# An antibody Fv against a DUF2249 domain-containing protein

The starting design is an antibody Fv that sits across helices and an adjoining loop of its target, a DUF2249 domain-containing protein from the Terrabacteria group. Nothing here is measured in a laboratory: every structure and every outcome is a computed prediction.

Target sequence: MSENTQTANSSQTASAPVETLDVRTIVPMNRHTLIFQTFDALSNGAAFELVNDHDPKPLYYQFAAEMPGAFTWDYIERGPAVWRVRIGKPTKATLETESGKVG

Starting design: VH: EVQLVQSGAEVKKPGESLNISCKASGYNFSSSIMAWVRQLPGKGLEWMGIIYVSAGVARYSPSFQGQVTISADKSISTAYLQWRSLKASDSAVYYCARADGLDWSLDLWGRGTLVTVSS VL: QSVLTQPPSVSGAPGQRVTISCAGSSSKIEEGIYFYWYQQLPGTAPKLLIYGNSNRPSGVPDRFSGSKSGTSASLAITGLQAEDEADYYCQSDDFSVEPRIVFGTGTKVTVL

This is the structural model for those sequences.
């Protein structure tokens, strides 16, 4: 009877596990700064959800060009009216796993 | 206040090099994407390429791959379009435009740089 | 070869409605395709008029409207005014391919 007790909330202090950033209501010139500030503030293994009115694929290409291997990208909702993408930082364990410990 | 200021008109001869500039102000240039667009006299718009400014990574339209170099200097908020050797067929207006990072819309344009290449 | 074909010109009297078509040629570009429109007044840089098929940036009058049907897009101008005399370009992108920015052939709007 090994129950799951690791969900104890003794460490929830300052940051929510998943923040939602809805850029549909933000003037275009401020979107990039806010998106990258939100991403930079993430702890390893954390993520936020970007909400947009179309597929933000150009942003994916920007992350891929600028931070290869240093971000995660998961579609949560694929339109047509609302596009939601979970964007995060990889965990340290994920990076160590790919360093060739065991084939 | 948010604007792109392009370098002035150029009159060049075939075979000469050229570097035209586009200076951004009023927004975060370092995290942005800049596009270059050519307009031949009396013709339509042609996308030439983009640069992801933060990483200095350029991507080119197939028609312009190997024909021009796109670069940026973050310290002075300036993007560049460069030729090593101009041809008469390069005579055109060249625009810089900010590409929206959430789509490929070009939401802010410079006024254009007229390049005339003739002997 | 993705080509966005527009009529070379359209015309209308003041107060009338004109439409400009923008036609893609490949069924593979139907998915995830968004259309954008630009206005280029004589002697000036292009200006973004419509993005994401039908959205207007701040400052663009609601007499400009965009729509999409399959691989085609349309720009409508109602209440045509003399200041609308310009060249209009559509743009398409295919979000599945980086970078895929294609401009249409351009349409000159003449106000009679």
């Amino acid at each position: 009877m090994s129950e799951n007790t690791q969900t104890a909330n003794s460490s929830q202090t300052a940051s929510a596990p998943v923040e939602t950033l809805d850029v549909r209501t933000i003037v275009p010139m401020n979107r990039h700064t806010l998106i990258f500030q939100t991403f930079d503030a993430l702890s390893n293994g954390a993520a936020f959800e970007l909400v947009n009115d179309h597929d933000p694929k150009p942003l994916y290409y920007q992350f891929a060009a600028e931070m290869p291997g240093a971000f995660t990208w998961d579609y949560i909702e694929r339109g047509p009216a609302v596009w939601r993408v979970r964007i995060g930082k990889p965990t340290k364990a994920t990076l160590e796993t790919e360093s060739g410990k065991v084939g | 206040e948010v604007q792109l200021v392009q370098s002035g008109a150029e009159v060049k001869k075939p075979g000469e090099s050229l570097n035209i500039s586009c200076k951004a102000s009023g927004y975060n240039f370092s995290s942005s994407i800049m596009a270059w667009v050519r307009q031949l006299p009396g013709k339509g718009l042609e996308w030439m390429g983009i640069i992801y400014v933060s990483a200095g990574v350029a991507r080119y339209s197939p028609s312009f791959q190997g024909q021009v170099t796109i670069s940026a200097d973050k310290s002075i908020s300036t993007a560049y379009l460069q030729w090593r050797s101009l041809k008469a067929s390069d005579s055109a207006v060249y625009y810089c435009a900010r590409a929206d990072g959430l789509d490929w819309s070009l939401d802010l344009w410079g006024r254009g740089t007229l390049v005339t290449v003739s002997s | 070869q993705s080509v966005l074909t527009q009529p070379p010109s359209v015309s209308g009297a003041p107060g009338q409605r004109v439409t400009i078509s923008c036609a893609g040629s490949s069924s593979k570009i139907e998915e995830g395709i968004y259309f954008y429109w630009y206005q280029q007044l004589p002697g000036t840089a292009p200006k973004l008029l419509i993005y994401g098929n039908s959205n207007r940036p701040s400052g663009v009058p609601d007499r400009f409207s965009g729509s999409k049907s399959g691989t085609s897009a349309s720009l409508a101008i109602t209440g045509l005014q003399a200041e609308d005399e310009a060249d209009y370009y559509c743009q398409s992108d295919d979000f599945s391919v980086e970078p895929r920015i294609v401009f249409g052939t351009g349409t000159k709007v003449t106000v009679l």

Numbering runs sequentially along each chain, without an antibody scheme. Binder residues are marked HC (heavy chain) or LC (light chain), and unmarked residues belong to the target.

CDR-H3 occupies the middle of the site. HC L102 lies against R31, I35 and L59, HC G101 forms a backbone hydrogen bond with L59, and HC W104 rests on P58. To one side, HC Y52 covers the helical face of Y61, Q62, A65 and E66. To the other, LC Y34 meets H54, and LC F95 spans D55, K57 and P58.

Design 1. The edit is G to L at LC position 32, a CDR-L1 glycine with no lasting target contact. Predicted binding is unchanged from the starting design, which is retained. The leucine finds no steady partner either, so its greasy surface probably has nothing to bury against.

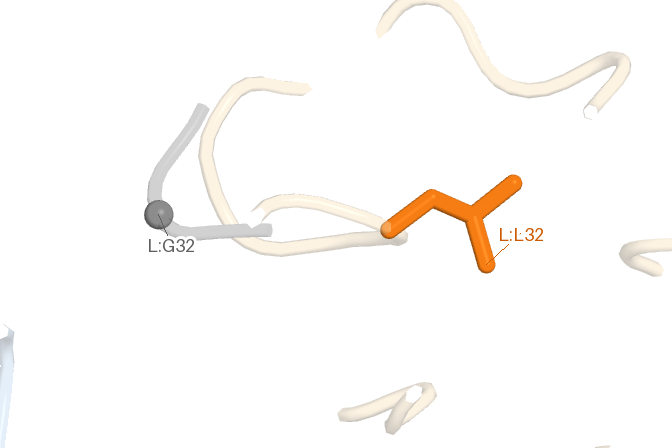
G to L at LC position 32, with the old binder overlaid on the new pose and no target residue near enough to draw; close-ups show old side chains in gray, new ones in orange and target residues in blue. Only one of the repeated predictions is pictured each time, with dashes for its possible hydrogen bonds; the text follows the consensus of the predictions, so the two can differ.

Design 2. Three edits come together: Y to L at HC position 52, L to N at HC position 102 and V to F at LC position 97. The tyrosine covers the Y61 helix, the leucine contacts R31, I35 and L59, and the valine grazes Y61. The design scores far below the start and is dropped. No reliable binding arrangement emerges. Shrinking one broad contact while making another polar could explain this, but the edits cannot be separated.

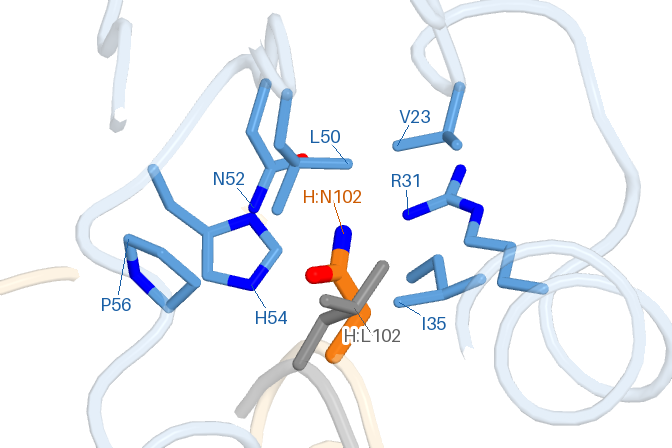
L to N at HC position 102, with target residues including R31, I35 and H54.

Design 3. The edits are L to G at HC position 102, the leucine against R31, I35 and L59, and Y to I at LC position 34, which leans on H54. This design underperforms the start in silico and is set aside. LC I34 still meets H54 and LC Y51 reaches P28, but HC G102 only brushes H54. Lost nonpolar packing is a likely cost, though the isoleucine may share responsibility.

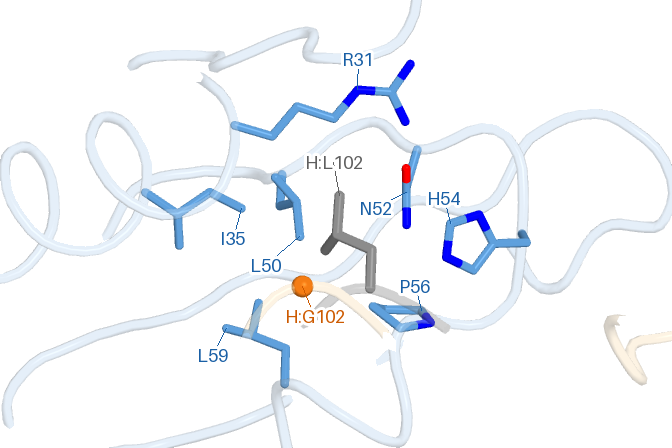
L to G at HC position 102, with target R31, I35, H54 and L59.

Design 4. The edits are S to K at HC position 54, which touches E66; S to T at HC position 105, which has no steady partner; and Y to Q at LC position 34, beside H54. The design is predicted to bind more tightly than the start, and all three edits carry forward. LC Q34 adds a hydrogen bond to H54. HC K54 lies against E66 without a salt bridge, and HC T105 stays out of steady contact. Better polar and charge matching may help, but no single edit can be credited.

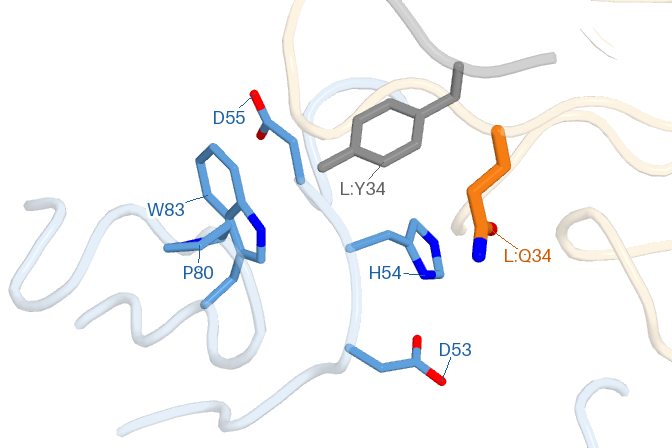
Y to Q at LC position 34, near target D53, H54 and D55.

Design 5. The edit is S to R at HC position 31, in CDR-H1, where the serine skims H32 and Q62. The result scores level with the best design so far, so serine stays. The arginine reaches F36 and forms salt bridges with D40 and E66, while HC Y52 loses E66 and HC V57 loses A65. Those losses, and the cost of stripping water from charged groups, may cancel the gains.

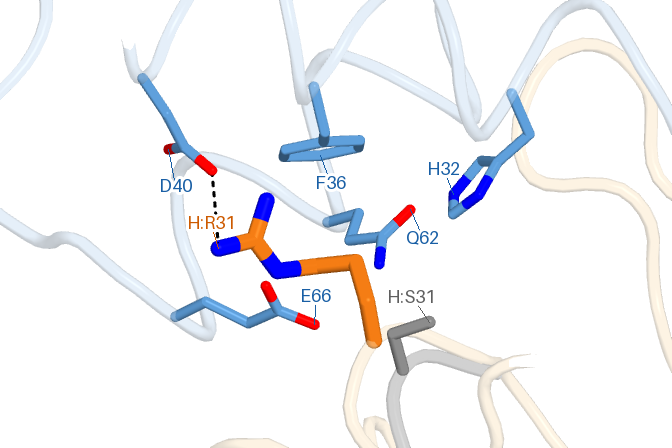
S to R at HC position 31, with target F36, D40, Q62 and E66.

Design 6. The edit is L to F at HC position 102, the CDR-H3 residue against R31, I35 and L59. Predicted binding is essentially unchanged, and leucine is kept. The ring holds R31 and I35 and lies against N52 and H54, but gives up L59 and the backbone hydrogen bond to H54. This site appears to accept either bulky nonpolar side chain.

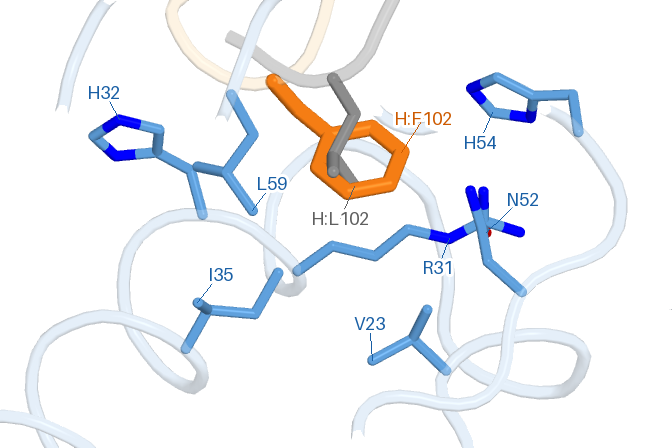
L to F at HC position 102, among target R31, I35, N52 and H54.

Design 7. The edit is D to L at LC position 93, a CDR-L3 aspartate without a steady target contact. The design outperforms the best design so far in silico and replaces it. The leucine settles against P58, whose nonpolar ring plausibly suits a hydrocarbon better than a carboxylate. CDR-H3 contacts also shift: HC D100 gains P28 and a salt bridge with R31, while HC L102 loses I35 and its hydrogen bond to H54.

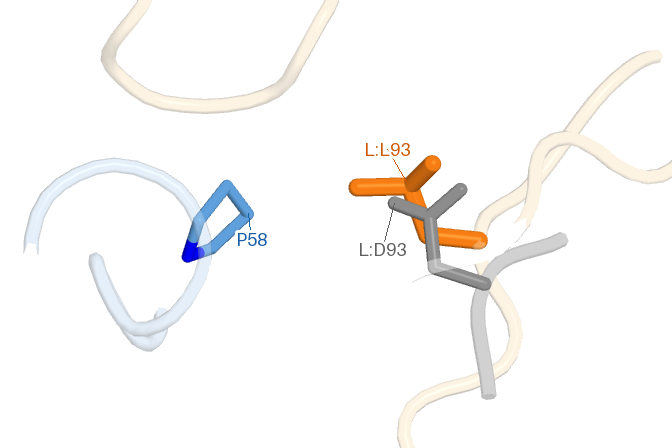
D to L at LC position 93, beside target P58.

Design 8. All three edits are in the HC: S to T at position 31, G to I at position 101 and D to S at position 107. The first two residues form backbone hydrogen bonds, to H32 and L59 respectively, and the aspartate grazes P28 and M29. Predicted binding is reduced, so design 7 stands. Both hydrogen bonds survive, and HC I101 adds packing on H32, I35, F36, L59 and Q62. However, HC L102 shifts off N52 and P56, and HC S107 has no steady contact. Crowding by the isoleucine is one possible cause, unproven among three edits.

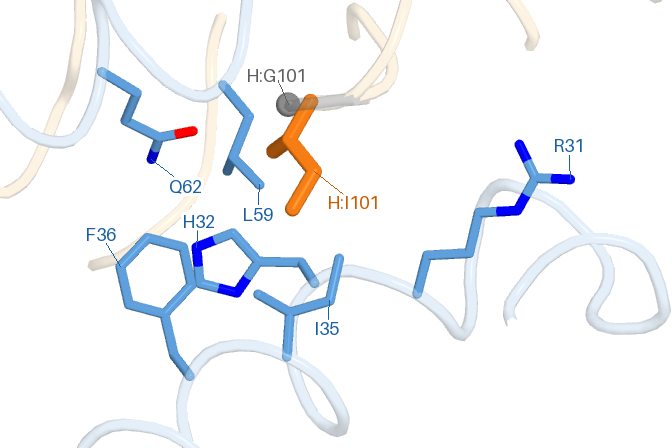
G to I at HC position 101, with target H32, I35, F36, L59 and Q62.

Design 9. The edits are D to S at HC position 100, D to M at HC position 103 and F to G at LC position 95. Both aspartates form salt bridges with R31, HC D103 also hydrogen-bonds to H54, and the phenylalanine covers D55, K57 and P58. The design is predicted to bind more weakly than design 7 and is discarded. HC S100 loses contact, HC M103 lies on H54 and P58, and LC G95 makes only a backbone hydrogen bond to K57. The bond from HC G101 to L59 also disappears. Lost charge pairing and lost packing may both count.

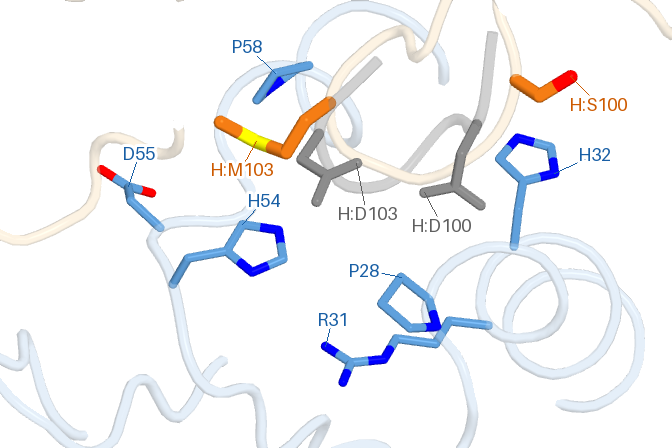
D to M at HC position 103 and D to S at HC position 100, near target P28, R31, H54 and P58.

Design 10. The edit is F to Q at LC position 95, the ring over D55, K57 and P58. The design scores about the same as design 7, which remains in place. Glutamine packs against K57 alone and gains a backbone hydrogen bond to it, perhaps offsetting the narrower coverage. An aromatic ring seems unnecessary here.

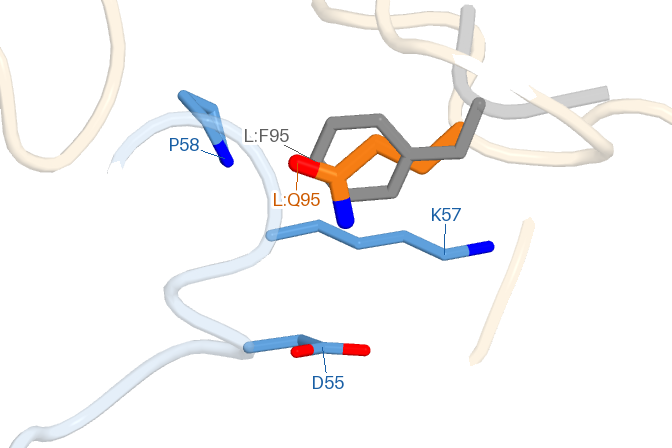
F to Q at LC position 95, with target D55, K57 and P58.

Design 11. The edit is R to L at HC position 98, at the base of CDR-H3, where arginine only grazes M29. The design underperforms in silico against design 7, so arginine stays. The leucine has no steady target contact, and hydrogen bonds from HC S31 to H32 and HC D103 to H54 disappear. An arginine here often braces the antibody loop, so the effect may be indirect.

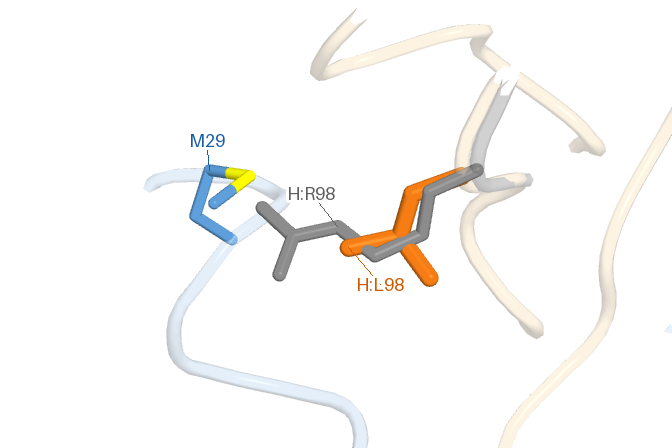
R to L at HC position 98, near target M29.

Design 12. The edits are Y to Q at HC position 52, which covers Y61, Q62 and A65; Y to F at LC position 36, which brushes H54; and L to G at LC position 93, which rests on P58. Predicted binding is sharply reduced relative to design 7, and none is kept. HC Q52 retains only Q62, neither new LC residue holds a contact, and LC E98 and LC P99 lose Y61 and P58 respectively. Thinner packing along this helix probably contributes, although each edit's share is unknown.

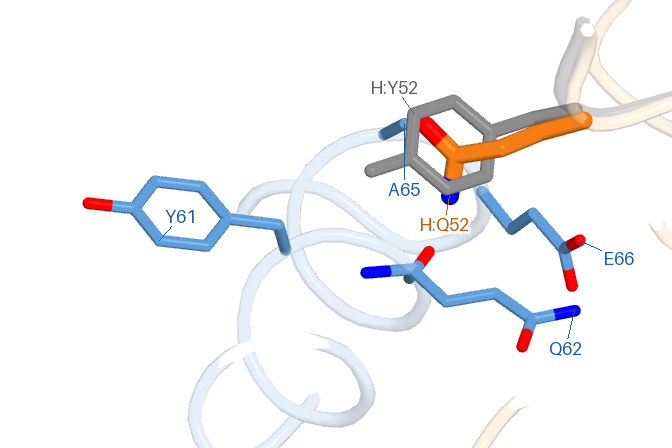
Y to Q at HC position 52, facing target Y61, Q62, A65 and E66.

Design 13. The edit is E to D at LC position 31, a CDR-L1 residue touching P80. Predicted binding holds steady, and design 7 is retained. The shorter acid leaves P80 and just skims W83, suggesting that the P80 contact is worth little.

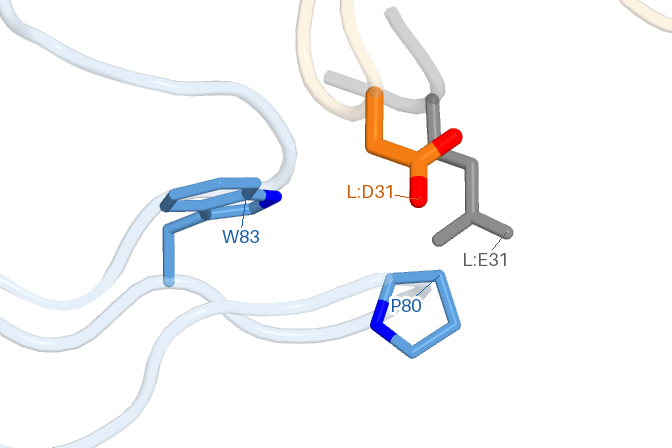
E to D at LC position 31, with target P80 and W83.

Design 14. The same glutamate beside P80 takes another edit, E to L at LC position 31. The design scores on a par with design 7 and is not adopted. Leucine makes only glancing contact with D55 and W83. Neither length nor charge seems to matter much at this edge.

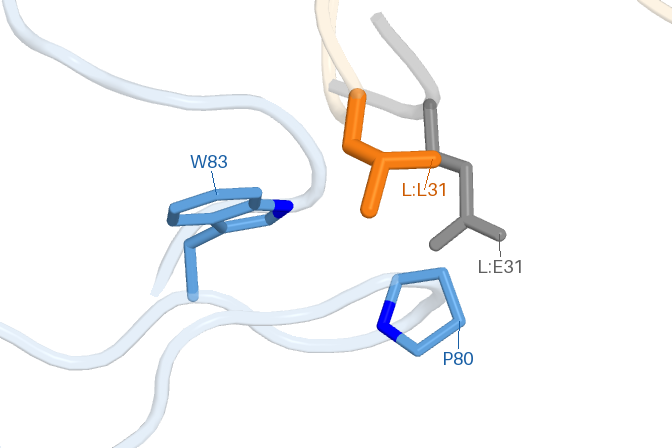
E to L at LC position 31, with target P80 and W83.

Design 15. Three edits restore starting residues: K to S at HC position 54, T to S at HC position 105 and Q to Y at LC position 34. The lysine touches E66, the threonine now meets P28, and the glutamine hydrogen-bonds to D53 and H54. The design scores far below design 7, which stands. HC S54 still touches E66, but HC S105 loses P28. LC Y34 bonds to the D53 backbone and packs on H54 without a hydrogen bond to it. The design 4 edits thus appear to matter as a group even with LC L93 present.

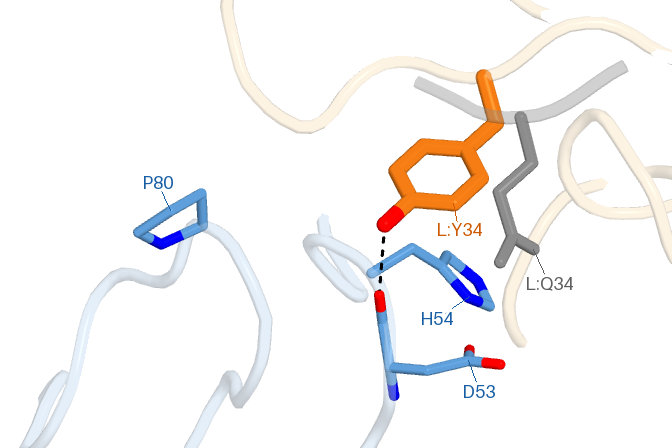
Q to Y at LC position 34, with target D53, H54 and P80.

Design 16. The edits are T to S at HC position 105, beside P28, and Q to Y at LC position 34, the partner of D53 and H54. Predicted binding is reduced against design 7, and both are rejected. HC S105 loses contact, and LC Y34 lies on D55 with neither hydrogen bond, so the threonine, the glutamine or both seem useful. The drop is smaller than in design 15, which differs only in lacking HC K54. That suggests the lysine helps too, perhaps through its positive charge near E66.

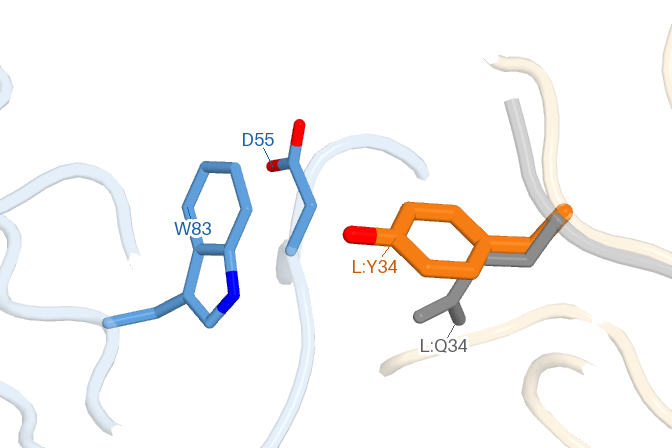
Q to Y at LC position 34, with the old binder overlaid on the new pose, near target D55 and W83.

Design 17. The edits are Y to Q at LC position 51, a framework residue on P28, and F to L at LC position 95, over D55, K57 and P58. The design is predicted to bind more tightly than design 7, and both edits are kept. LC Q51 holds P28, joined by LC N55, although HC D100 loses P28 and its salt bridge with R31. LC L95 preserves the ring's contacts, and both it and LC V97 gain backbone hydrogen bonds to K57. Leucine may combine the coverage of phenylalanine with the bonding seen for glutamine, but its effect is not isolated from that of LC Q51.

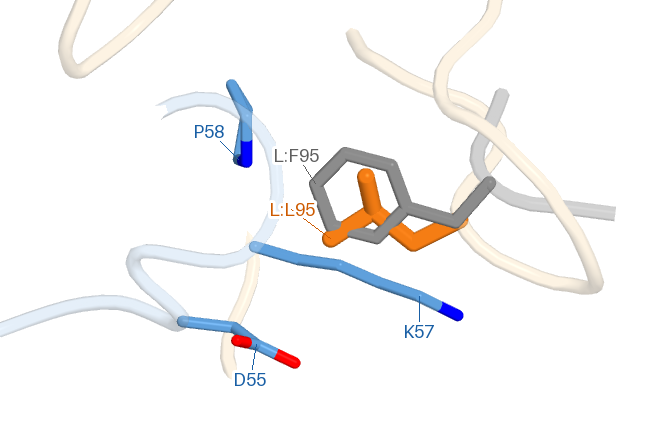
F to L at LC position 95, with target D55, K57 and P58.

Design 17 is the best overall, scoring far above the start with a confidently predicted interface. It carries K54 and T105 in the HC, and Q34, Q51, L93 and L95 in the LC.

Final design: VH: EVQLVQSGAEVKKPGESLNISCKASGYNFSSSIMAWVRQLPGKGLEWMGIIYVKAGVARYSPSFQGQVTISADKSISTAYLQWRSLKASDSAVYYCARADGLDWTLDLWGRGTLVTVSS VL: QSVLTQPPSVSGAPGQRVTISCAGSSSKIEEGIQFYWYQQLPGTAPKLLIQGNSNRPSGVPDRFSGSKSGTSASLAITGLQAEDEADYYCQSLDLSVEPRIVFGTGTKVTVL

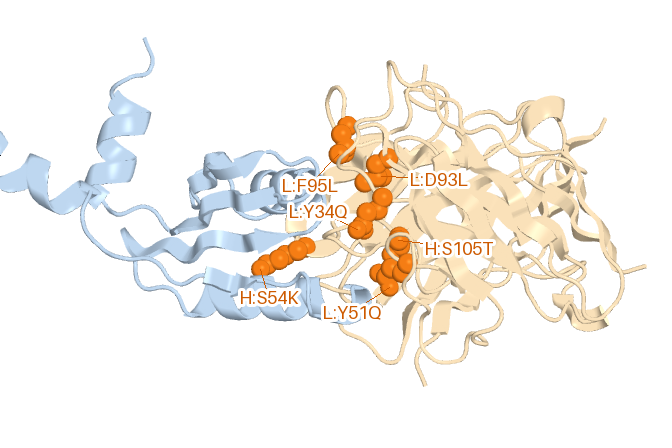
The whole final complex, with the target in pale blue, the binder in pale orange and side chains that differ from the start as orange spheres.

For this target, the predictions favor nonpolar packing at the center with polar partners around it. HC position 102 suits leucine or phenylalanine against R31 and I35, next to the HC G101 backbone bond to L59. P58 suits nonpolar neighbors: HC W104, LC L95 and leucine at LC position 93, the only edit to improve predicted binding on its own. The Y61 helix appears to want the broad ring of HC Y52, with lysine at HC position 54 near E66. The target's D53 and H54 pair with the amide of LC Q34, and K57 accepts hydrogen bonding from the CDR-L3 backbone. HC T105 and LC Q51 also belong to favored combinations.

The predictions argue against replacing HC R98 with leucine. With less certainty, since the edits come in groups, they also disfavor shrinking HC Y52 or HC L102, enlarging HC G101 and removing the CDR-H3 aspartates. Added salt bridges from HC position 31 and the edits tried at LC positions 31 and 32 bring no predicted gain.